# Nanobody variants against a metal-sulfur cluster assembly factor

Target, a metal-sulfur cluster assembly factor: MQPADIPTALKHRLQRIEDPEMGLSILDLGLIYGFEEKDNAVRLTMTLTSPTCPMGGLITDQVEEALAACFPGKPTEVVVTFDPPWTPERMTDDAF

Starting nanobody (both chains are numbered sequentially): QVQLVESGGGLVQPGGSLRLSCAASGITSDYPSMGWYRQAPGKQRELVARSDPYGIITYADSVKGRFTISRDNDKSTVYLQMNSLKPEDTAVYYCNIQFRNPRTGDEIKSWGQGTQVTVSS

All structures and effects here come from computed models of the complex, and none was measured.

## Variant 1

The binder's D106, in CDR3, lies against V79 and T81 of a target strand and hydrogen-bonds to T81. Is the D106I variant predicted to bind more tightly than the starting design?

No, predicted binding is much weaker. Isoleucine only grazes the target's V80, T81 and F82. Its side chain cannot hydrogen-bond, which probably accounts for part of the loss.

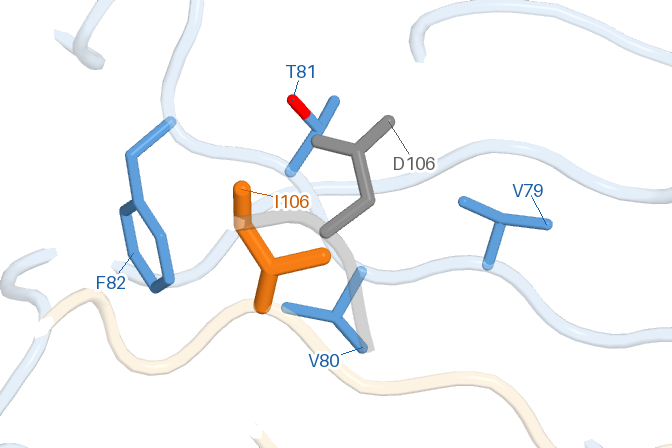
D106I near target V79, V80, T81 and F82, with the old side chain gray, the new one orange and target residues blue. Throughout, dashed lines are the polar contacts of just the one model drawn; some don't hold up in repeat predictions, and the text doesn't count them.

## Variant 2

Along with D106 and its bond to T81, D106A/K109S/S110Q replaces two other CDR3 residues. K109 hydrogen-bonds to the target's T60, forms a salt bridge with D61, rests on E64 and pairs backbones with V78. S110 hydrogen-bonds to E77. If only predicted gains are worth pursuing, does this variant qualify?

It doesn't; predicted binding falls steeply, and no reliable binding mode emerges. Disturbing so many polar contacts at once may be the cause, but no single swap can be blamed.

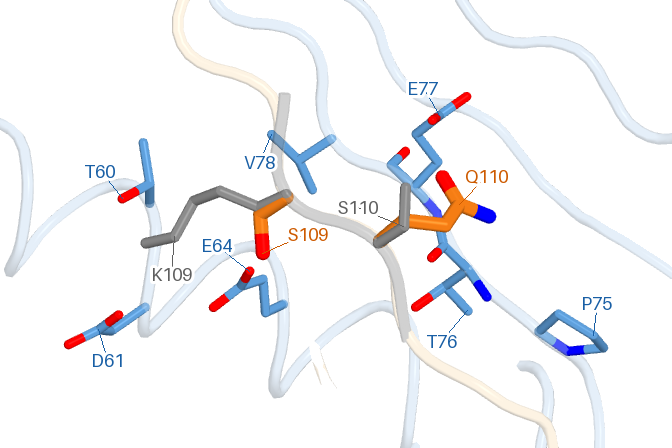
K109S and S110Q overlaid on the earlier pose, near target T60, D61, E64 and E77.

## Variant 3

The binder's E107 forms a backbone hydrogen bond with the target's V80, while K109 reaches the helix at T60, D61 and E64, and S110 bonds to E77. True or false: E107L/K109Y/S110D is predicted to bind less tightly than the running best.

True, by a wide margin, and the model cannot place it with confidence. An aspartate beside the target's acidic E77 is one suspect, although the swaps are not separated here.

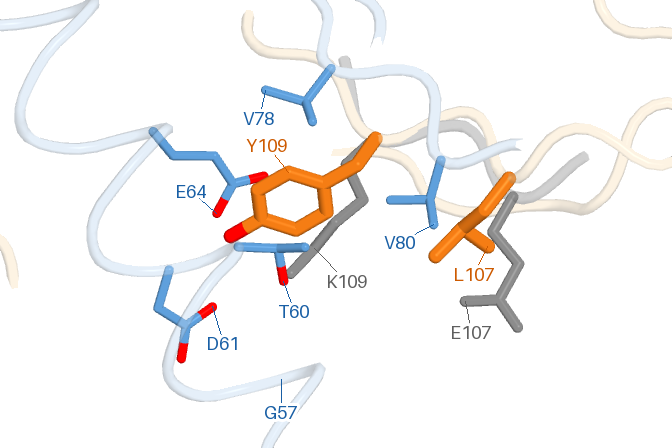
K109Y and E107L overlaid on the earlier pose, near target T60, D61, E64 and V80.

## Variant 4

In CDR3, N96 has no lasting contact with the target, I108 rests on its E77 and V79, and S110 bonds to E77. How would N96I/I108D/S110N change the modelled interaction?

It would weaken it greatly, leaving the binder's position uncertain. I108D puts a negative charge where a nonpolar group lay against a valine and a glutamate. That looks unfavorable, though the other swaps may contribute.

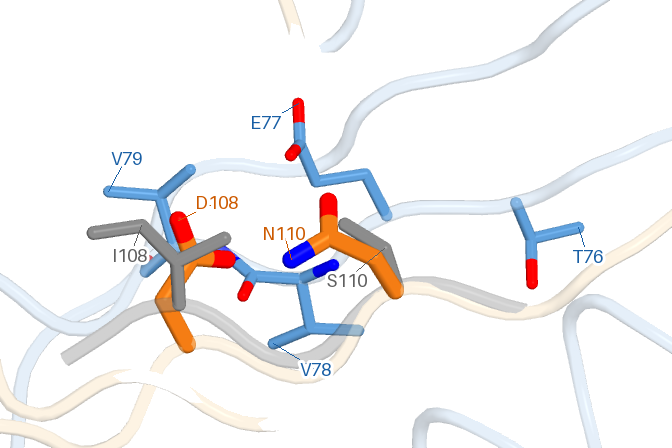
I108D and S110N overlaid on the earlier pose, beside target T76, E77, V78 and V79.

## Variant 5

The binder's D106 bonds to the target's T81, K109 to T60 and D61, and S110 to E77. What does D106E/K109G/S110D do to predicted affinity?

It reduces it sharply, and no dependable complex results. Together the swaps make CDR3 more negative against an acidic surface, and glycine may also make the backbone that pairs with V78 too flexible.

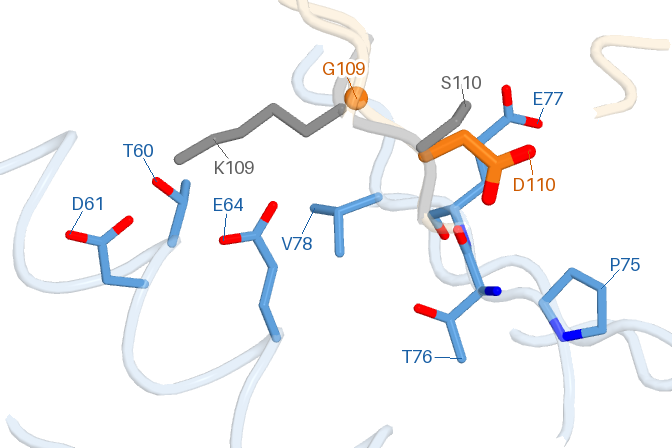
K109G and S110D overlaid on the earlier pose, near target T60, D61, E64 and E77.

## Variant 6

The binder's E107 meets the target's V80 through a backbone hydrogen bond. Would you expect E107D to loosen the binder's hold?

Yes, the predicted hold loosens. D107 keeps the same backbone bond, so the contacts do not explain the drop. Aspartate is generally less suited to extended strands, which may matter in a segment that pairs with one.

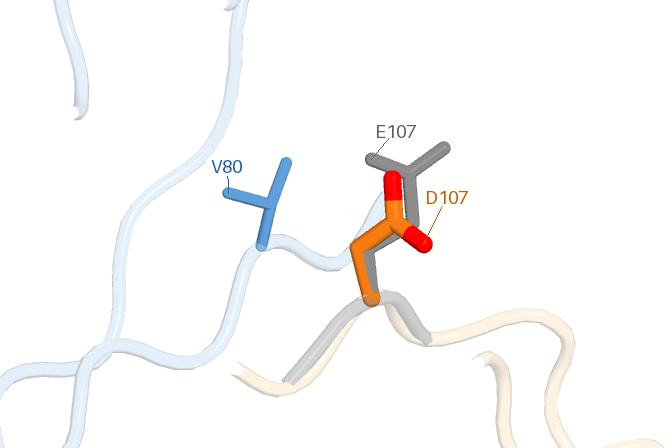
E107D beside target V80.

## Variant 7

The binder's K109 bonds to T60, forms a salt bridge with D61 and leans on E64 in the target's helix, while its backbone pairs with V78. Is K109I predicted to bind more tightly than the running best?

Yes, predicted binding is tighter, and K109I is carried forward. Isoleucine sits against T60 and keeps the backbone bond to V78, giving up the lysine's polar contacts. A compact, beta-branched side chain favors an extended backbone and may fit between helix and strand well enough to outweigh the lost salt bridge.

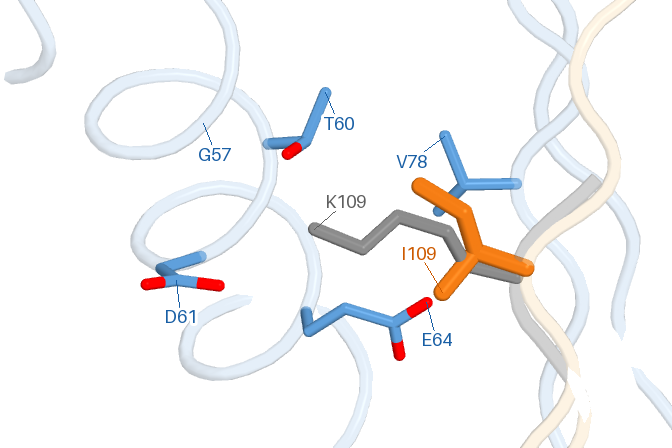
K109I among target G57, T60, D61, E64 and V78.

## Variant 8

The binder's I108 lies across the target's E77 and V79. With a budget only for variants predicted to improve on the running best, does I108W qualify?

It doesn't; predicted binding drops a long way, with no clear docking arrangement. Tryptophan is also hydrophobic, so its bulk or shape is the likelier problem, perhaps keeping the paired backbones apart.

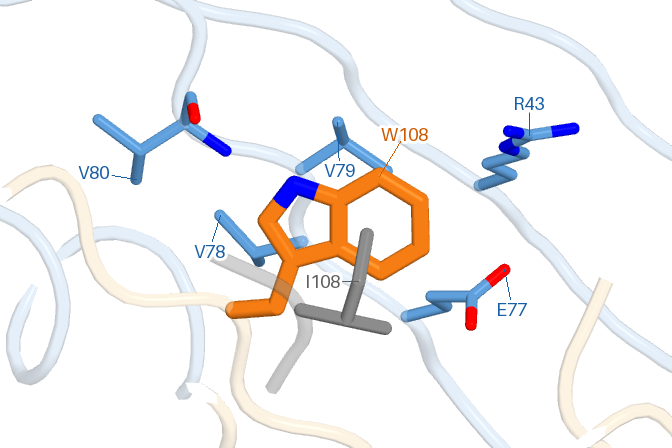
I108W overlaid on the earlier pose, near target R43, E77 and V79.

## Variant 9

The binder's D106 touches the target's V79 and T81 and hydrogen-bonds to the latter. True or false: D106T is predicted to bind less tightly than the running best.

True, its predicted binding is weaker. Threonine still bonds to T81 but loses the packing against V79 and T81. Taken with D106I, this suggests that both aspartate's polarity and its shape are useful here.

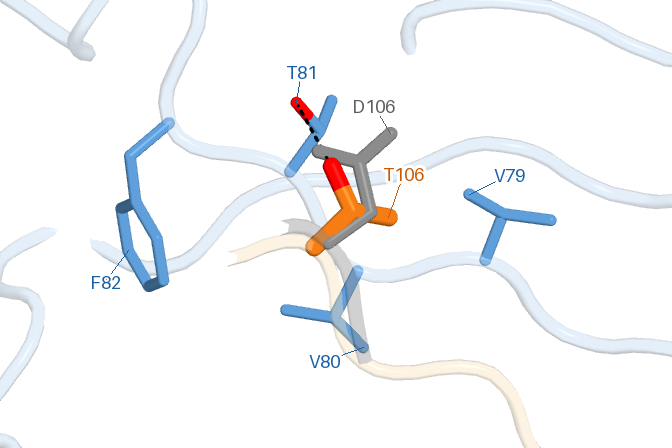
D106T beside target V79, V80, T81 and F82.

## Variant 10

In the running best, D106 bonds to the target's T81, I108 covers E77 and V79, and I109 meets T60 and V78. How would D106E/I108T/I109T change the modelled interaction?

It would weaken it severely, and the model settles on no trustworthy pose. The threonines keep beta branching but offer less nonpolar surface, while glutamate may overreach T81. Any of these could contribute.

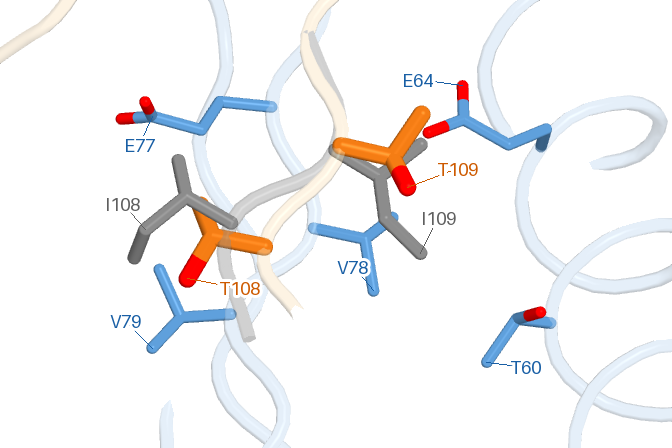
I109T and I108T overlaid on the earlier pose, near target T60, E64, E77 and V79.

## Variant 11

The binder's S110 makes a hydrogen bond to the target's E77. What does S110Y do to predicted affinity?

It reduces it greatly, and the binder no longer docks convincingly. Tyrosine has a hydroxyl too, but at the far end of a large ring. It probably cannot reproduce serine's close approach to E77.

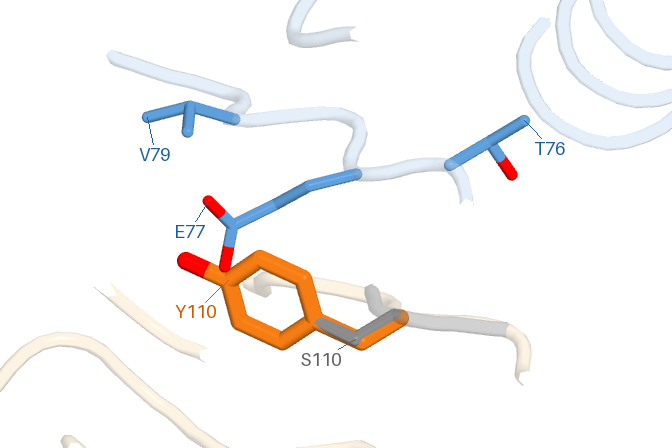
S110Y overlaid on the earlier pose, beside target T76, E77 and V79.

## Variant 12

The binder's E107 and I109 pair backbones with the target's V80 and V78. I109 also touches T60, and I108 rests on E77 and V79. Would you expect E107H/I108Y/I109F to loosen the hold?

Yes, the predicted hold is far looser, with no well-defined complex. A run of rings may crowd the paired strands. The result of I108W makes the tyrosine a plausible culprit, but it is not isolated here.

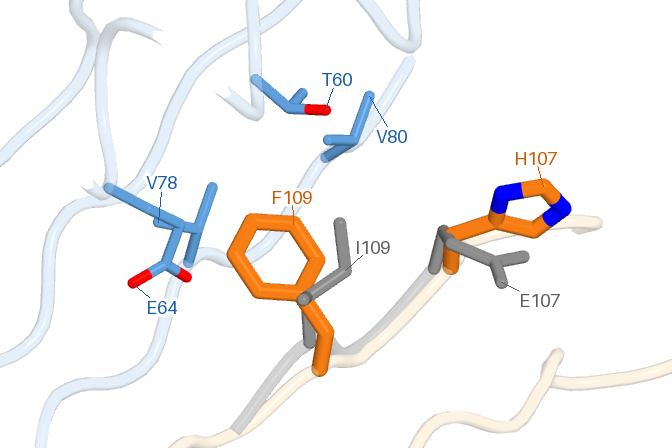
I109F and E107H overlaid on the earlier pose, near target T60, E64, V78 and V80.

## Variant 13

E107W/I108V/I109R alters the same stretch of CDR3, where E107 bonds to the target's V80, I108 lies on E77 and V79, and I109 meets T60 and V78. Is it predicted to bind more tightly than the running best?

No, predicted binding is much weaker, despite new contacts. W107 settles against V80, and R109 bonds to T60, leans on E64 and forms salt bridges with D61 and E64. The backbone bonds survive, but V108 touches only E77. Losing contact with V79, or losing the isoleucine at 109, may outweigh the additions, though the contacts alone do not explain so large a fall.

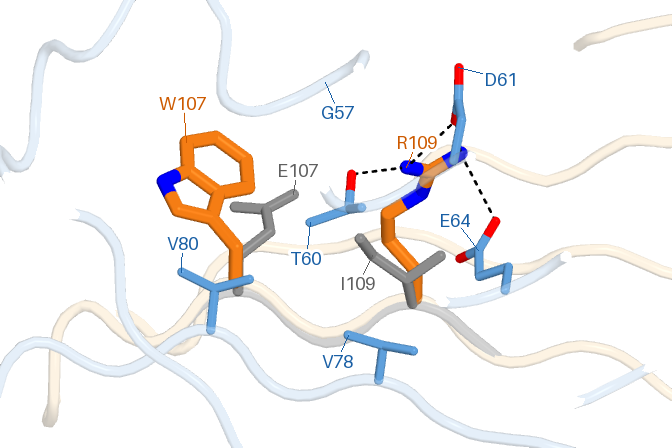
I109R and E107W near target T60, D61, E64, V78 and V80.

## Variant 14

S110D changes only the binder serine that hydrogen-bonds to the target's E77. If a variant must raise predicted binding to earn a place, does this one qualify?

It doesn't; predicted binding plunges, and no credible pose is found. Serine can donate a hydrogen bond to glutamate, whereas aspartate probably repels it. This swap may therefore have been enough to undermine variants 3 and 5.

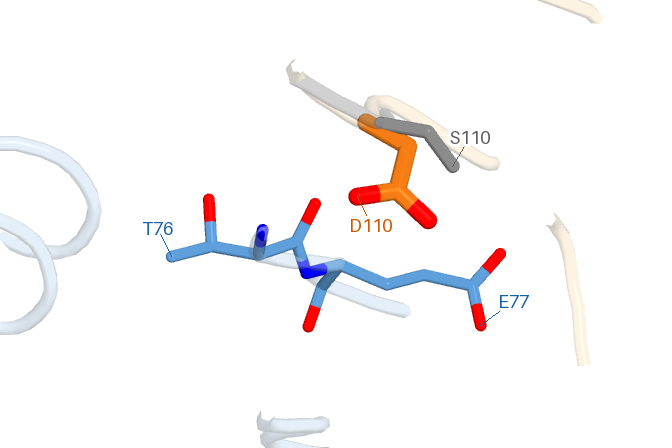
S110D overlaid on the earlier pose, beside target T76 and E77.

## Variant 15

The binder's P53, in CDR2, and N101, in CDR3, make no consistent contact with the target, and E107 pairs backbones with its V80. True or false: P53S/N101D/E107L is predicted to bind less tightly than the running best.

False; it is predicted to bind more tightly, and all three swaps are kept. L107 retains the backbone bond and adds packing against V80, while S53 and D101 remain out of steady contact. Trading a charge for a nonpolar group beside a valine is a plausible reason, but the gain belongs to the set. E107L also appeared in variant 3, where its companions may have masked any benefit.

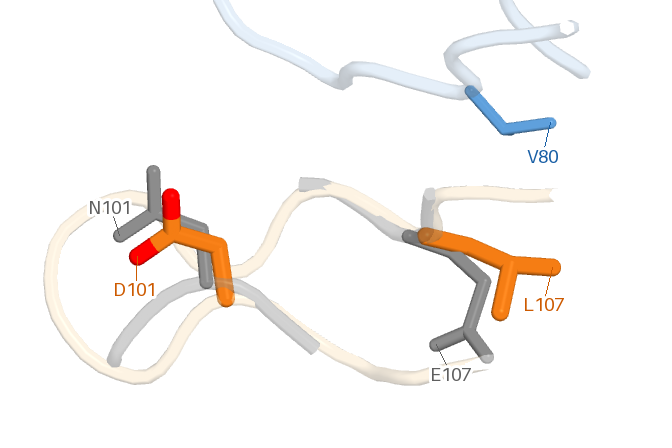
E107L and N101D, with target V80.

## Variant 16

None of the binder's S33, in CDR1, or Q98 and R103, in CDR3, touches the target steadily. How would S33D/Q98R/R103N change the modelled interaction?

It would strengthen it, and this variant becomes the running best. R98 forms salt bridges with the target's D61 and E64, while D33 and N103 make no lasting contact. Arginine plausibly supplies the helix with the positive partner it lost through K109I, without displacing the isoleucine. Q98R is not tested alone, so its share is uncertain.

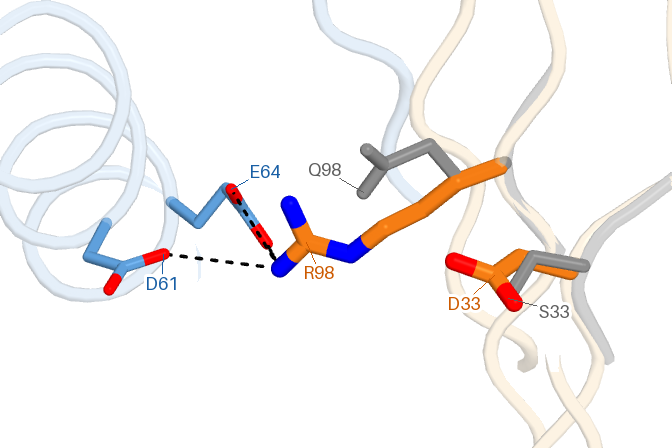
Q98R and S33D, with target D61 and E64.

## Variant 17

The binder's L107 both rests against the target's V80 and pairs with its backbone. What does L107V do to predicted affinity?

It leaves it about the same, so leucine stays. Valine keeps the backbone bond but loses the packing. Either that packing adds little, or valine's preference for strands compensates.

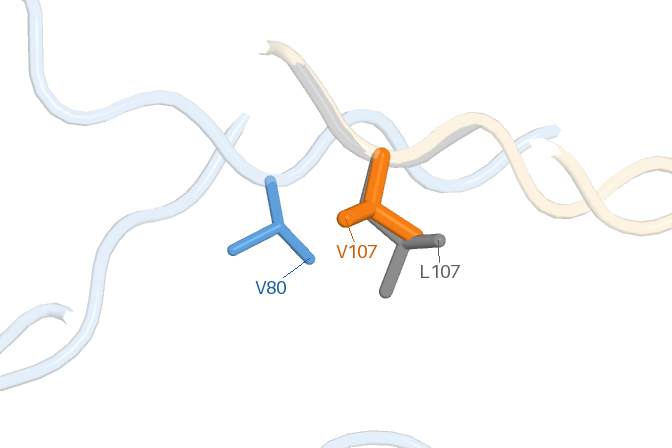
L107V beside target V80.

## Variant 18

L107F puts a ring in place of the binder leucine that touches and backbone-bonds to the target's V80. Would you expect it to loosen the hold?

No, the predicted hold is essentially unchanged, and leucine is again retained. F107 keeps the backbone bond without packing against V80. As with valine, this suggests that the side-chain contact is dispensable.

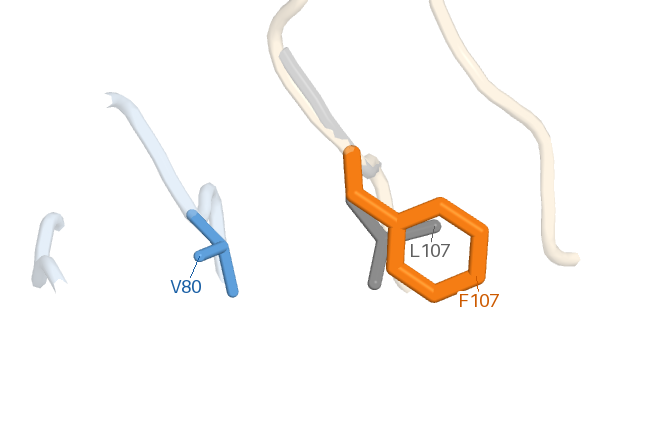
L107F beside target V80.

## The overall best design

Variant 16 is the overall best, carrying S33D/P53S/Q98R/N101D/R103N/E107L/K109I. It is predicted to bind far better than the starting design, and its interface is modelled with confidence.

Final sequence: QVQLVESGGGLVQPGGSLRLSCAASGITSDYPDMGWYRQAPGKQRELVARSDSYGIITYADSVKGRFTISRDNDKSTVYLQMNSLKPEDTAVYYCNIRFRDPNTGDLIISWGQGTQVTVSS

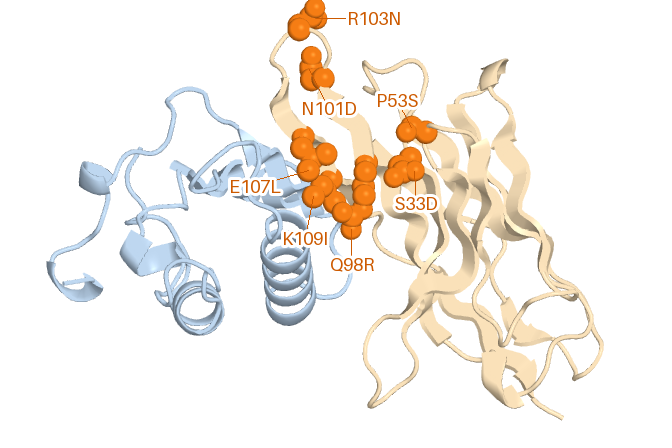
The final complex, with the target pale blue, the binder pale orange and side chains that differ from the start as orange spheres.

## What this target wants from a binder

The predictions favor an extended stretch of binder running along the target's strand, with backbone bonds from 107 to V80, 109 to V78 and framework W111 to T76. W111 also touches and hydrogen-bonds to the target's E64, and framework Q113 rests on K74 and P75, although neither binder position is varied here.

Along CDR3, the models prefer aspartate at 106 for the target's T81, isoleucine at 108 over E77 and V79, and serine at 110 as a small donor to E77. At 109 they favor isoleucine over lysine, and in the final design it lies against T60 and E64. Position 107 is more forgiving, accepting leucine, valine or phenylalanine about equally. The acidic D61 and E64 appear well served by arginine at 98, though that swap is only seen in combination.

The predictions argue against isoleucine or threonine at 106, aspartate at 107, bulky rings at 108 or 110, and negative charge at 110 facing E77. They also caution against judging a variant by its added salt bridges, since fit along the paired strand seems to matter more.